An asparagine stands out on the helical face of this target, a DUF4168 domain-containing protein from Lutimaribacter. Its polar side chain sits between methionines, in a site that also offers other nonpolar residues and several charged ones. The binder is a nanobody. All structures and binding outcomes here come from computation, not measurement.

Target sequence: MTFTPKLTATLTAIALGLATPVVAQQTQVPNIAADDVTDAQVDAFVKAAIAVEEVRGIYDPQIEAAQDDASRKELMDQANTEAMQAVVDVQGVTPAEYLAIGRAARGDETLNSRIMVEYRSMTGR

Starting nanobody: QVQLQESGGGLVQPGGSLRLSCAASGFTFSDYDMRWYRQAPGEEREFVAFIGSGFGRTNYADSVKGRFTISRDNGKNTLYLQMNSLKPEDTAVYFCVAQSIFSPSSWGQGTQVTVSS

This is the structural model for those sequences.
Amino acid sequence: MTFTPKLTATLTAIALGLATPVVAQQTQVPNIAADDVTDAQVDAFVKAAIAVEEVRGIYDPQIEAAQDDASRKELMDQANTEAMQAVVDVQGVTPAEYLAIGRAARGDETLNSRIMVEYRSMTGR
Amino acid sequence: QVQLQESGGGLVQPGGSLRLSCAASGFTFSDYDMRWYRQAPGEEREFVAFIGSGFGRTNYADSVKGRFTISRDNGKNTLYLQMNSLKPEDTAVYFCVAQSIFSPSSWGQGTQVTVSS
């Protein structure tokens, strides 16, 4: 019996050694044409936007009350992390799509109206 | 790289007005939530105003509500703060701040506003 497998399978490396440094933060989110935004995407976008509003409702008073620069920065960064997670948790939209749809809606009255109708429907306002 | 440059500060009498600007570059400005903070001598930084990237919602510190207006022009990559009915307690260095769900907060260098009584 002569099994001498060489161990060179260290490719699992290692997402942790990710050198996805702040470079990922430099990648611009691609545009999406307002006409290409589906009703399912509007629904998911509005759910994500409501979830982000909830995160801000928790964090904004704490950020406003912060008494030193370090605490304020930490709270702002935590709010950002929680807002990102809130978007990730919504099925049907990625964080990149969330930003792209929001951008498209600011430039297109019809898409903005579709979003606002759905927002009012979901929030009862 | 996020780059933010405030301008428009100066010396003004109580009751006067100023408009601050924050020129932004190095990022997709319309994706970012924007804030104004201020720091008076010997004090910690204080929240002034917020304008969101999404629905464009705004929020203000109680001390400036009704006197200050935050706005943005995404076509010019510029954030604004219109300050009316200025008071001596508004004297501070004013900072613009940018943040998105993809990035931590970035701060400008600040612009001095002095309201002499």

Numbering runs sequentially along each chain and follows no antibody scheme. Every substitution is in the binder, and each mutant is built on and compared with the best design so far, called the reference.

The first mutant changes aspartate 33 to tryptophan in CDR1 and phenylalanine 102 to glutamine in CDR3. The aspartate forms a salt bridge with target Arg56, while the phenylalanine lies against target Met84, Pro95, Ala96 and Leu99. Predicted affinity goes down. The complex cannot be modelled reliably, so neither substitution can be singled out.

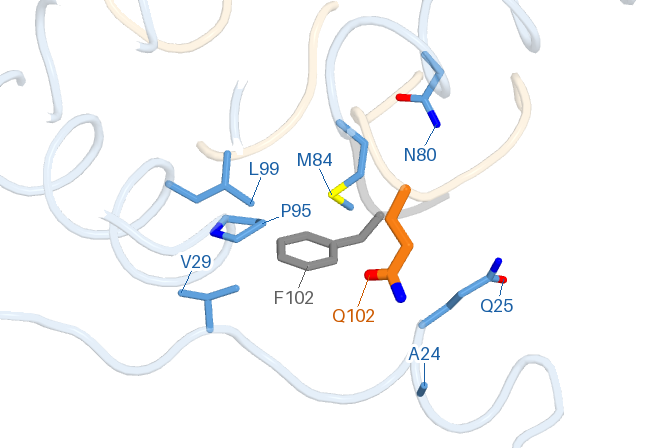
Phenylalanine 102 to glutamine is laid onto the reference pose near target Met84 and Pro95, with the old side chain gray, the new one orange and target residues blue. Here and below, any dashes link polar atoms that lie close in one sampled model; the text follows the consensus of the predictions, so the two can differ.

Next come glutamine 99 to tyrosine and phenylalanine 102 to valine, both in CDR3. The glutamine hydrogen-bonds to target Asp77 and the Met76 backbone and touches Asn80, the asparagine between the methionines. The phenylalanine covers its nonpolar patch. The binder's modelled hold is weaker, and no dependable pose emerges to show why.

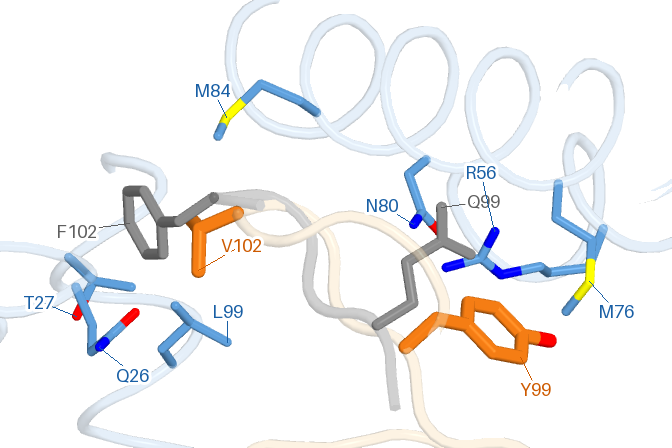
Glutamine 99 to tyrosine and phenylalanine 102 to valine appear with target Met76, Asn80 and Met84.

Arginine 57 to tryptophan in CDR2 is paired with isoleucine 101 to histidine in CDR3. The arginine bridges to target Glu53 and hydrogen-bonds to Tyr119; the isoleucine rests on target Ala83, Met84 and Pro95. The predicted outcome is a loss of engagement. A polar ring may suit the isoleucine's surroundings poorly, but the pose is too uncertain to confirm this.

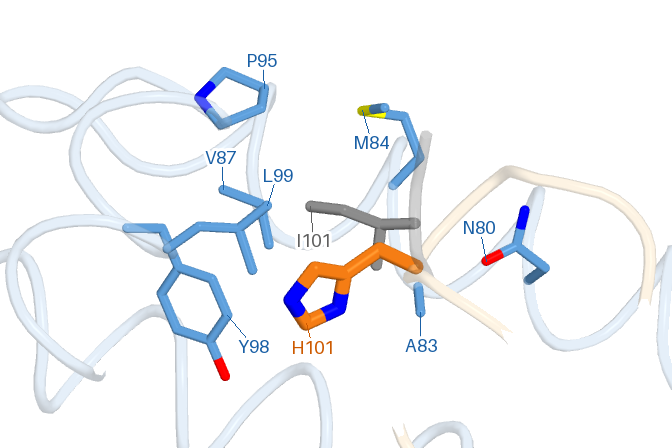
Isoleucine 101 to histidine is overlaid on the reference pose beside target Ala83, Met84 and Pro95.

Aspartate 31 to valine in CDR1 accompanies serine 103 to aspartate in CDR3. The original aspartate touches target Leu99 and pairs with Arg103, and the serine's backbone bonds to target Asn80. This mutant is expected to bind less avidly than the reference. Its placement is unresolved, though valine's inability to form a salt bridge is a plausible cost.

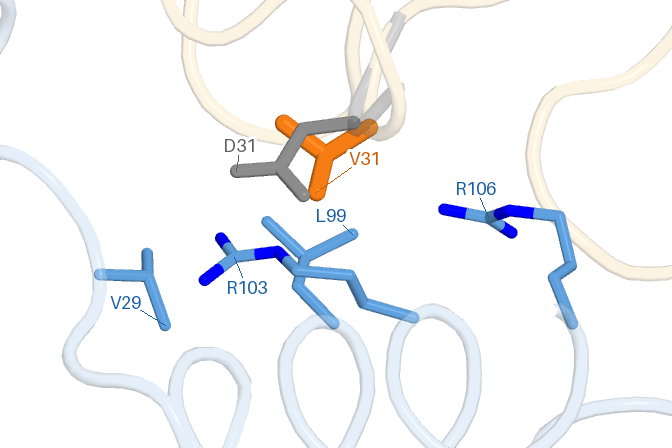
Aspartate 31 to valine is set on the reference pose near target Leu99, Arg103 and Arg106.

Glycine 54 to leucine adds a side chain in CDR2, where the starting design only grazes target Arg106. The substitution is predicted to improve binding. The leucine reaches target Phe45 and Tyr98, probably burying aromatic surface that glycine cannot cover. Target Arg106 also gains packing from binder Ser30 and a salt bridge from binder Asp31. This mutant becomes the reference.

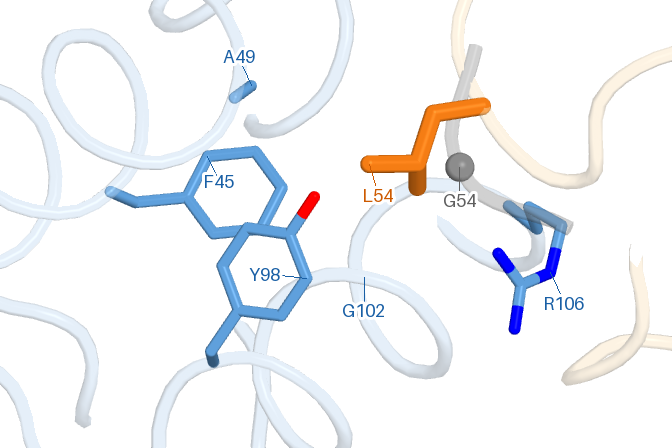
Glycine 54 to leucine is shown with target Phe45, Tyr98 and Arg106.

Phenylalanine 102 to aspartate comes with serine 103 to proline. The ring contacts target Met84, Pro95 and Leu99, and the serine's backbone bonds to target Asn80. Predicted affinity goes up. The aspartate meets target Gln26 and hydrogen-bonds to Thr27, while the proline only brushes Asn80. Binder Val97 gains target Met76, although binder Leu54 leaves Tyr98. New polar contacts or a stiffer loop could be responsible, and both substitutions are carried forward.

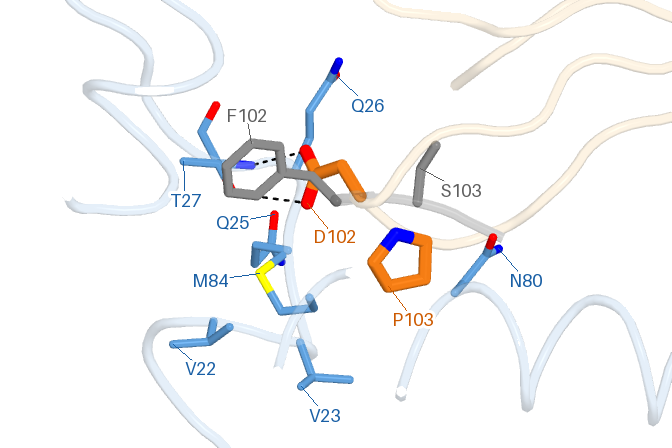
Phenylalanine 102 to aspartate and serine 103 to proline are drawn near target Gln26, Thr27 and Asn80.

The next mutant takes phenylalanine 27 to leucine in CDR1 and aspartate 102 to glycine. The phenylalanine scarcely reaches target Gln26, and the aspartate holds target Gln26 and Thr27. The computed hold on the target is stronger. The leucine has no lasting contact, but the glycine bonds backbone to backbone with target Asn80. Glycine may let the loop settle against the helix, though its effect is not isolated. Both substitutions enter the reference.

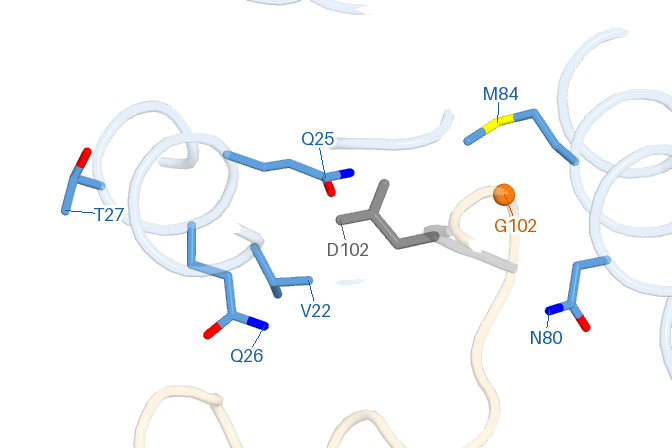
Aspartate 102 to glycine appears with target Gln26, Thr27 and Asn80.

Threonine 28 to asparagine in CDR1 is combined with isoleucine 101 to leucine. The threonine leans on target Arg103, and the isoleucine now occupies a pocket of target Val52, Ala83, Met84, Val87, Tyr98 and Leu99. The predicted outcome is essentially no change in engagement. The asparagine hardly meets Arg103, while the leucine keeps most of the pocket, which suggests that a similar aliphatic shape is tolerated. The reference stays as it is.

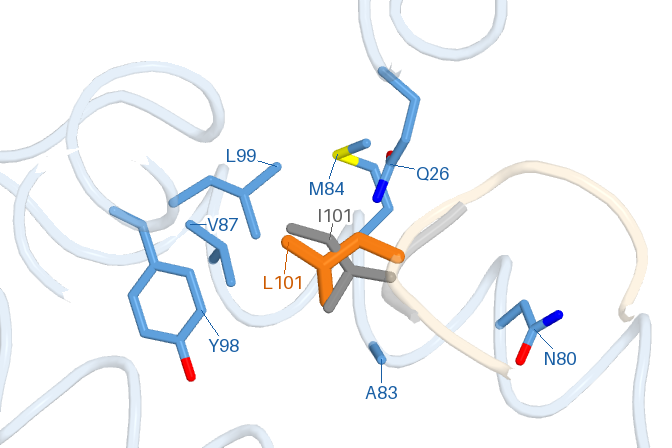
Isoleucine 101 to leucine is shown among target Ala83, Met84, Val87 and Tyr98.

Phenylalanine 55 to isoleucine alters a CDR2 residue seated against target Ala49, Ile115, Met116 and Tyr119. The mutant is expected to bind less avidly than the reference. Isoleucine merely skims target Asn112 and Met116. Being hydrophobic is apparently not enough here, and the ring's reach and flat face probably matter.

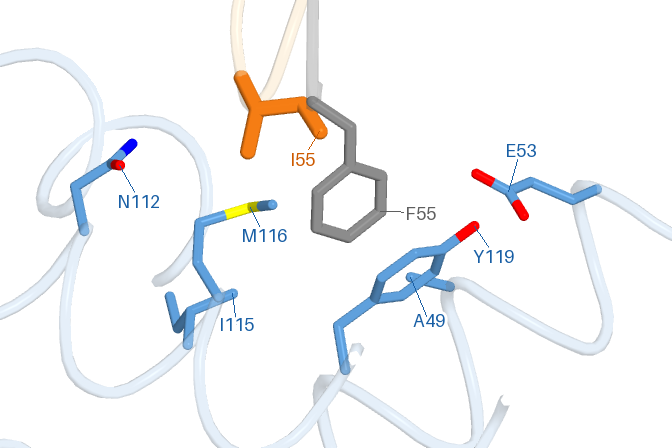
Phenylalanine 55 to isoleucine is drawn with target Ala49, Ile115, Met116 and Tyr119.

Glycine 26 to tyrosine in CDR1 joins serine 105 to leucine in CDR3. The glycine has no regular partner, whereas the serine hydrogen-bonds to target Asn80. The pair is predicted to impair binding severely. Leucine cannot supply a side-chain hydrogen bond, but without a trustworthy pose the cause remains open.

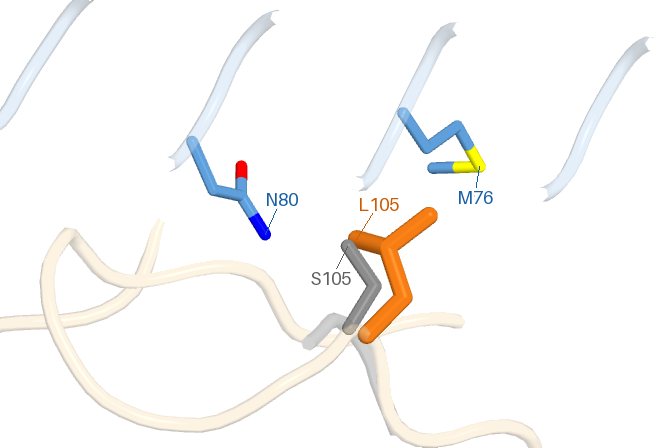
Serine 105 to leucine is superimposed on the reference pose beside target Met76 and Asn80.

Another mutant changes aspartate 31 to glutamate and isoleucine 101 to glutamate. The aspartate contacts target Leu99 and Arg103, and the isoleucine fills its pocket. Predicted affinity falls steeply. Binder Glu31 keeps the salt bridge to Arg103, but binder Glu101 abandons the pocket, the pose shifts, and binder Gly102 loses its bond to target Asn80. The cost of burying a charge among nonpolar residues is the likeliest explanation.

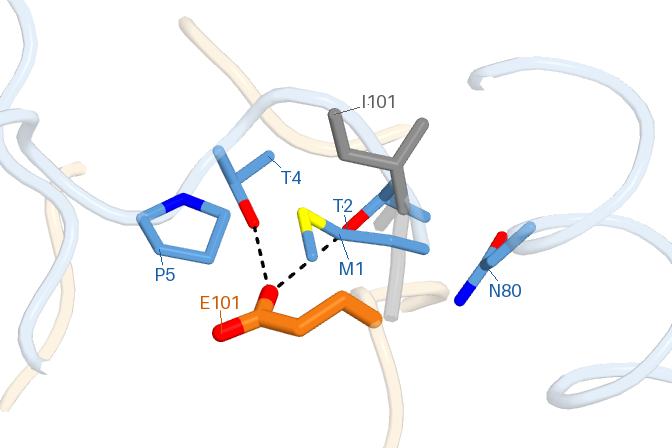
Isoleucine 101 to glutamate appears near target Thr4 and Asn80, with the reference binder laid onto the new pose.

Isoleucine 101 to leucine returns, now with proline 103 to tryptophan. The isoleucine sits in the pocket, and the proline's backbone bonds to target Asn80. The modelled hold is weaker. Leucine again keeps most pocket contacts, and tryptophan retains the backbone bond while reaching target Gln25 and Gln26. However, binder Ser100 and Ser105 lose their bonds to target Arg56 and Asn80, respectively. Since leucine seems tolerated in its earlier pairing, the bulky tryptophan is the likelier cause.

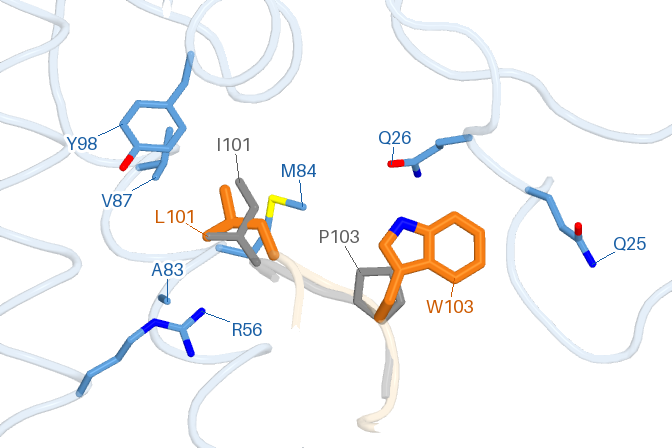
Isoleucine 101 to leucine and proline 103 to tryptophan are shown with target Gln25, Gln26, Met84 and Tyr98.

Glycine 26 to tryptophan is made alongside phenylalanine 55 to glycine. The first position has no stable contact, and the second lies against target Ala49, Ile115, Met116 and Tyr119. The computed outcome is a loss of engagement. Neither new residue holds the target, and binder Leu54 parts from target Phe45. The ring may therefore support its neighbour as well as making contacts of its own.

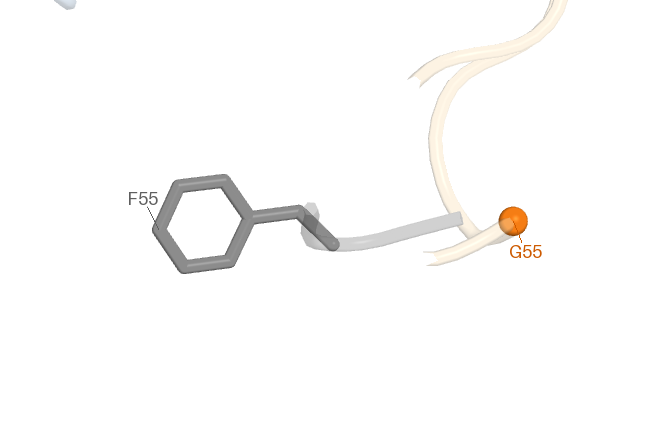
Phenylalanine 55 to glycine is shown with the reference binder laid onto the new pose and no target residue near enough to draw.

Glycine 102 to asparagine changes only the residue that bonds backbone to backbone with target Asn80. This mutant is expected to bind less avidly than the reference. The asparagine touches target Gln26, Thr27 and Leu99, but binder Ser100 and Pro103 lose backbone bonds to target Arg56 and Asn80. In this version of the loop, a side chain seems to disturb more than it adds.

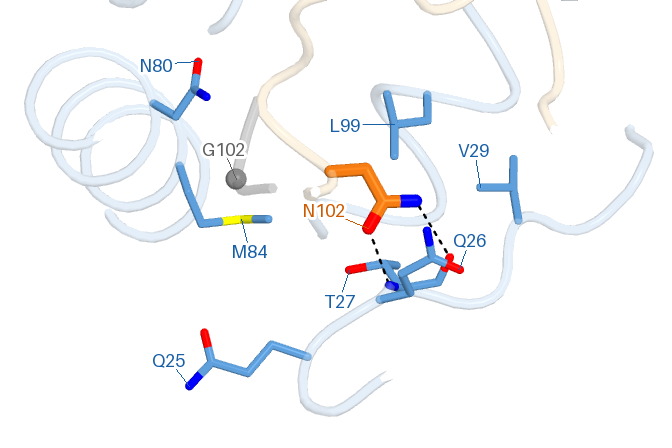
Glycine 102 to asparagine appears with target Gln26, Thr27, Asn80 and Leu99.

Threonine 28 to valine is paired with arginine 57 to leucine. The threonine rests on target Arg103, and the arginine by now has no consistent partner. The pair is predicted to improve binding greatly. Valine stays against Arg103, and leucine lightly touches target Glu53 and Tyr119. Binder Ser30 and Asp31 gain bonds to target Arg106, and binder Tyr37 gains target Met76. The same Arg106 bonds appear in mutants that fare worse, so the contacts do not explain the size of the gain. Both substitutions are kept.

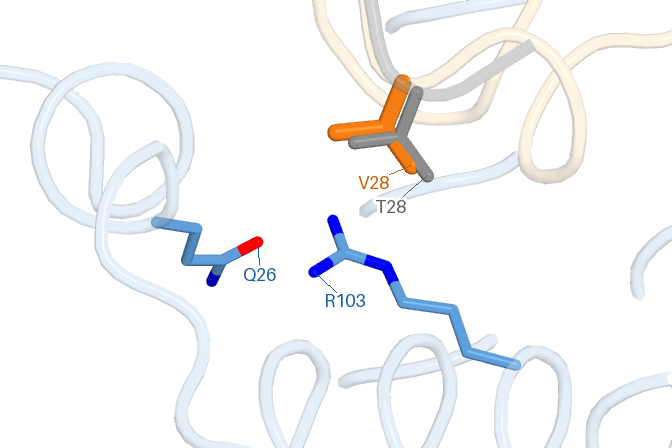
Threonine 28 to valine is drawn beside target Gln26 and Arg103.

Leucine 54 to glycine and glycine 102 to phenylalanine restore two starting residues. The leucine lies on target Phe45, and the glycine bonds to the backbone of target Asn80. Predicted affinity drops sharply. The phenylalanine regains target Met84 and Leu99, but the new glycine makes only glancing contact. The pose shifts, separating binder Val28 from target Arg103 and binder Tyr37 from target Arg72 and Met76. The single substitutions at these positions suggest that both reversals contribute.

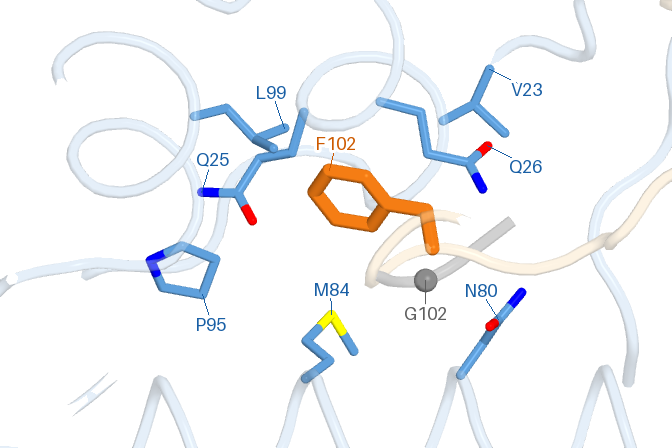
Glycine 102 to phenylalanine is shown with target Asn80, Met84 and Leu99.

The best design overall therefore carries Leu27, Val28, Leu54, Leu57, Gly102 and Pro103. It is predicted to bind far better than the start, and its interface is modelled with confidence.

Final nanobody: QVQLQESGGGLVQPGGSLRLSCAASGLVFSDYDMRWYRQAPGEEREFVAFIGSLFGLTNYADSVKGRFTISRDNGKNTLYLQMNSLKPEDTAVYFCVAQSIGPPSSWGQGTQVTVSS

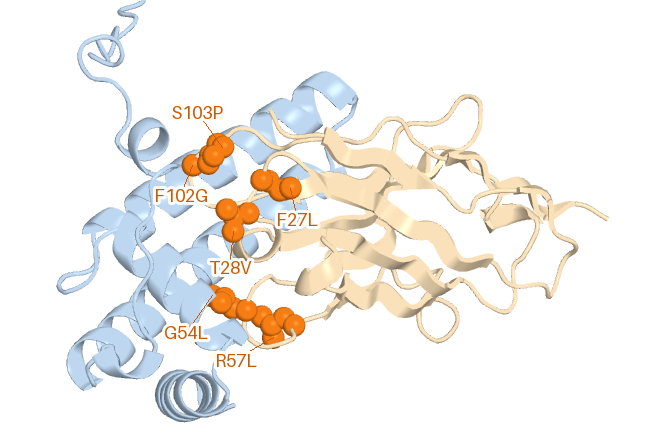
The final complex shows the target in pale blue and the binder in pale orange, with side chains that differ from the start as orange spheres.

For this target, the predictions favor nonpolar anchors in CDR2 and CDR3: leucine at binder position 54 against target Phe45, phenylalanine at 55 against target Met116 and its neighbours, and isoleucine, or perhaps leucine, at 101 in the pocket around target Met84. Near target Asn80 they favor a compact, hydrogen-bonded loop of binder Gln99, Gly102, Pro103 and Ser105. Binder Asp31 and Asp33 complement target Arg103, Arg106 and Arg56, and binder Val28 and Leu57 are favored as a pair. Framework residues Tyr37, Arg45 and Trp107 cover the target from Asp69 to Met76, though no mutant tests them.

The predictions argue most directly against shrinking binder Phe55 or replacing Gly102 in the final loop. On the less certain evidence of paired substitutions, they also disfavor polar or charged residues at 101, bulky ones at 99, 103 or 105, and removal of the acids at 31 and 33.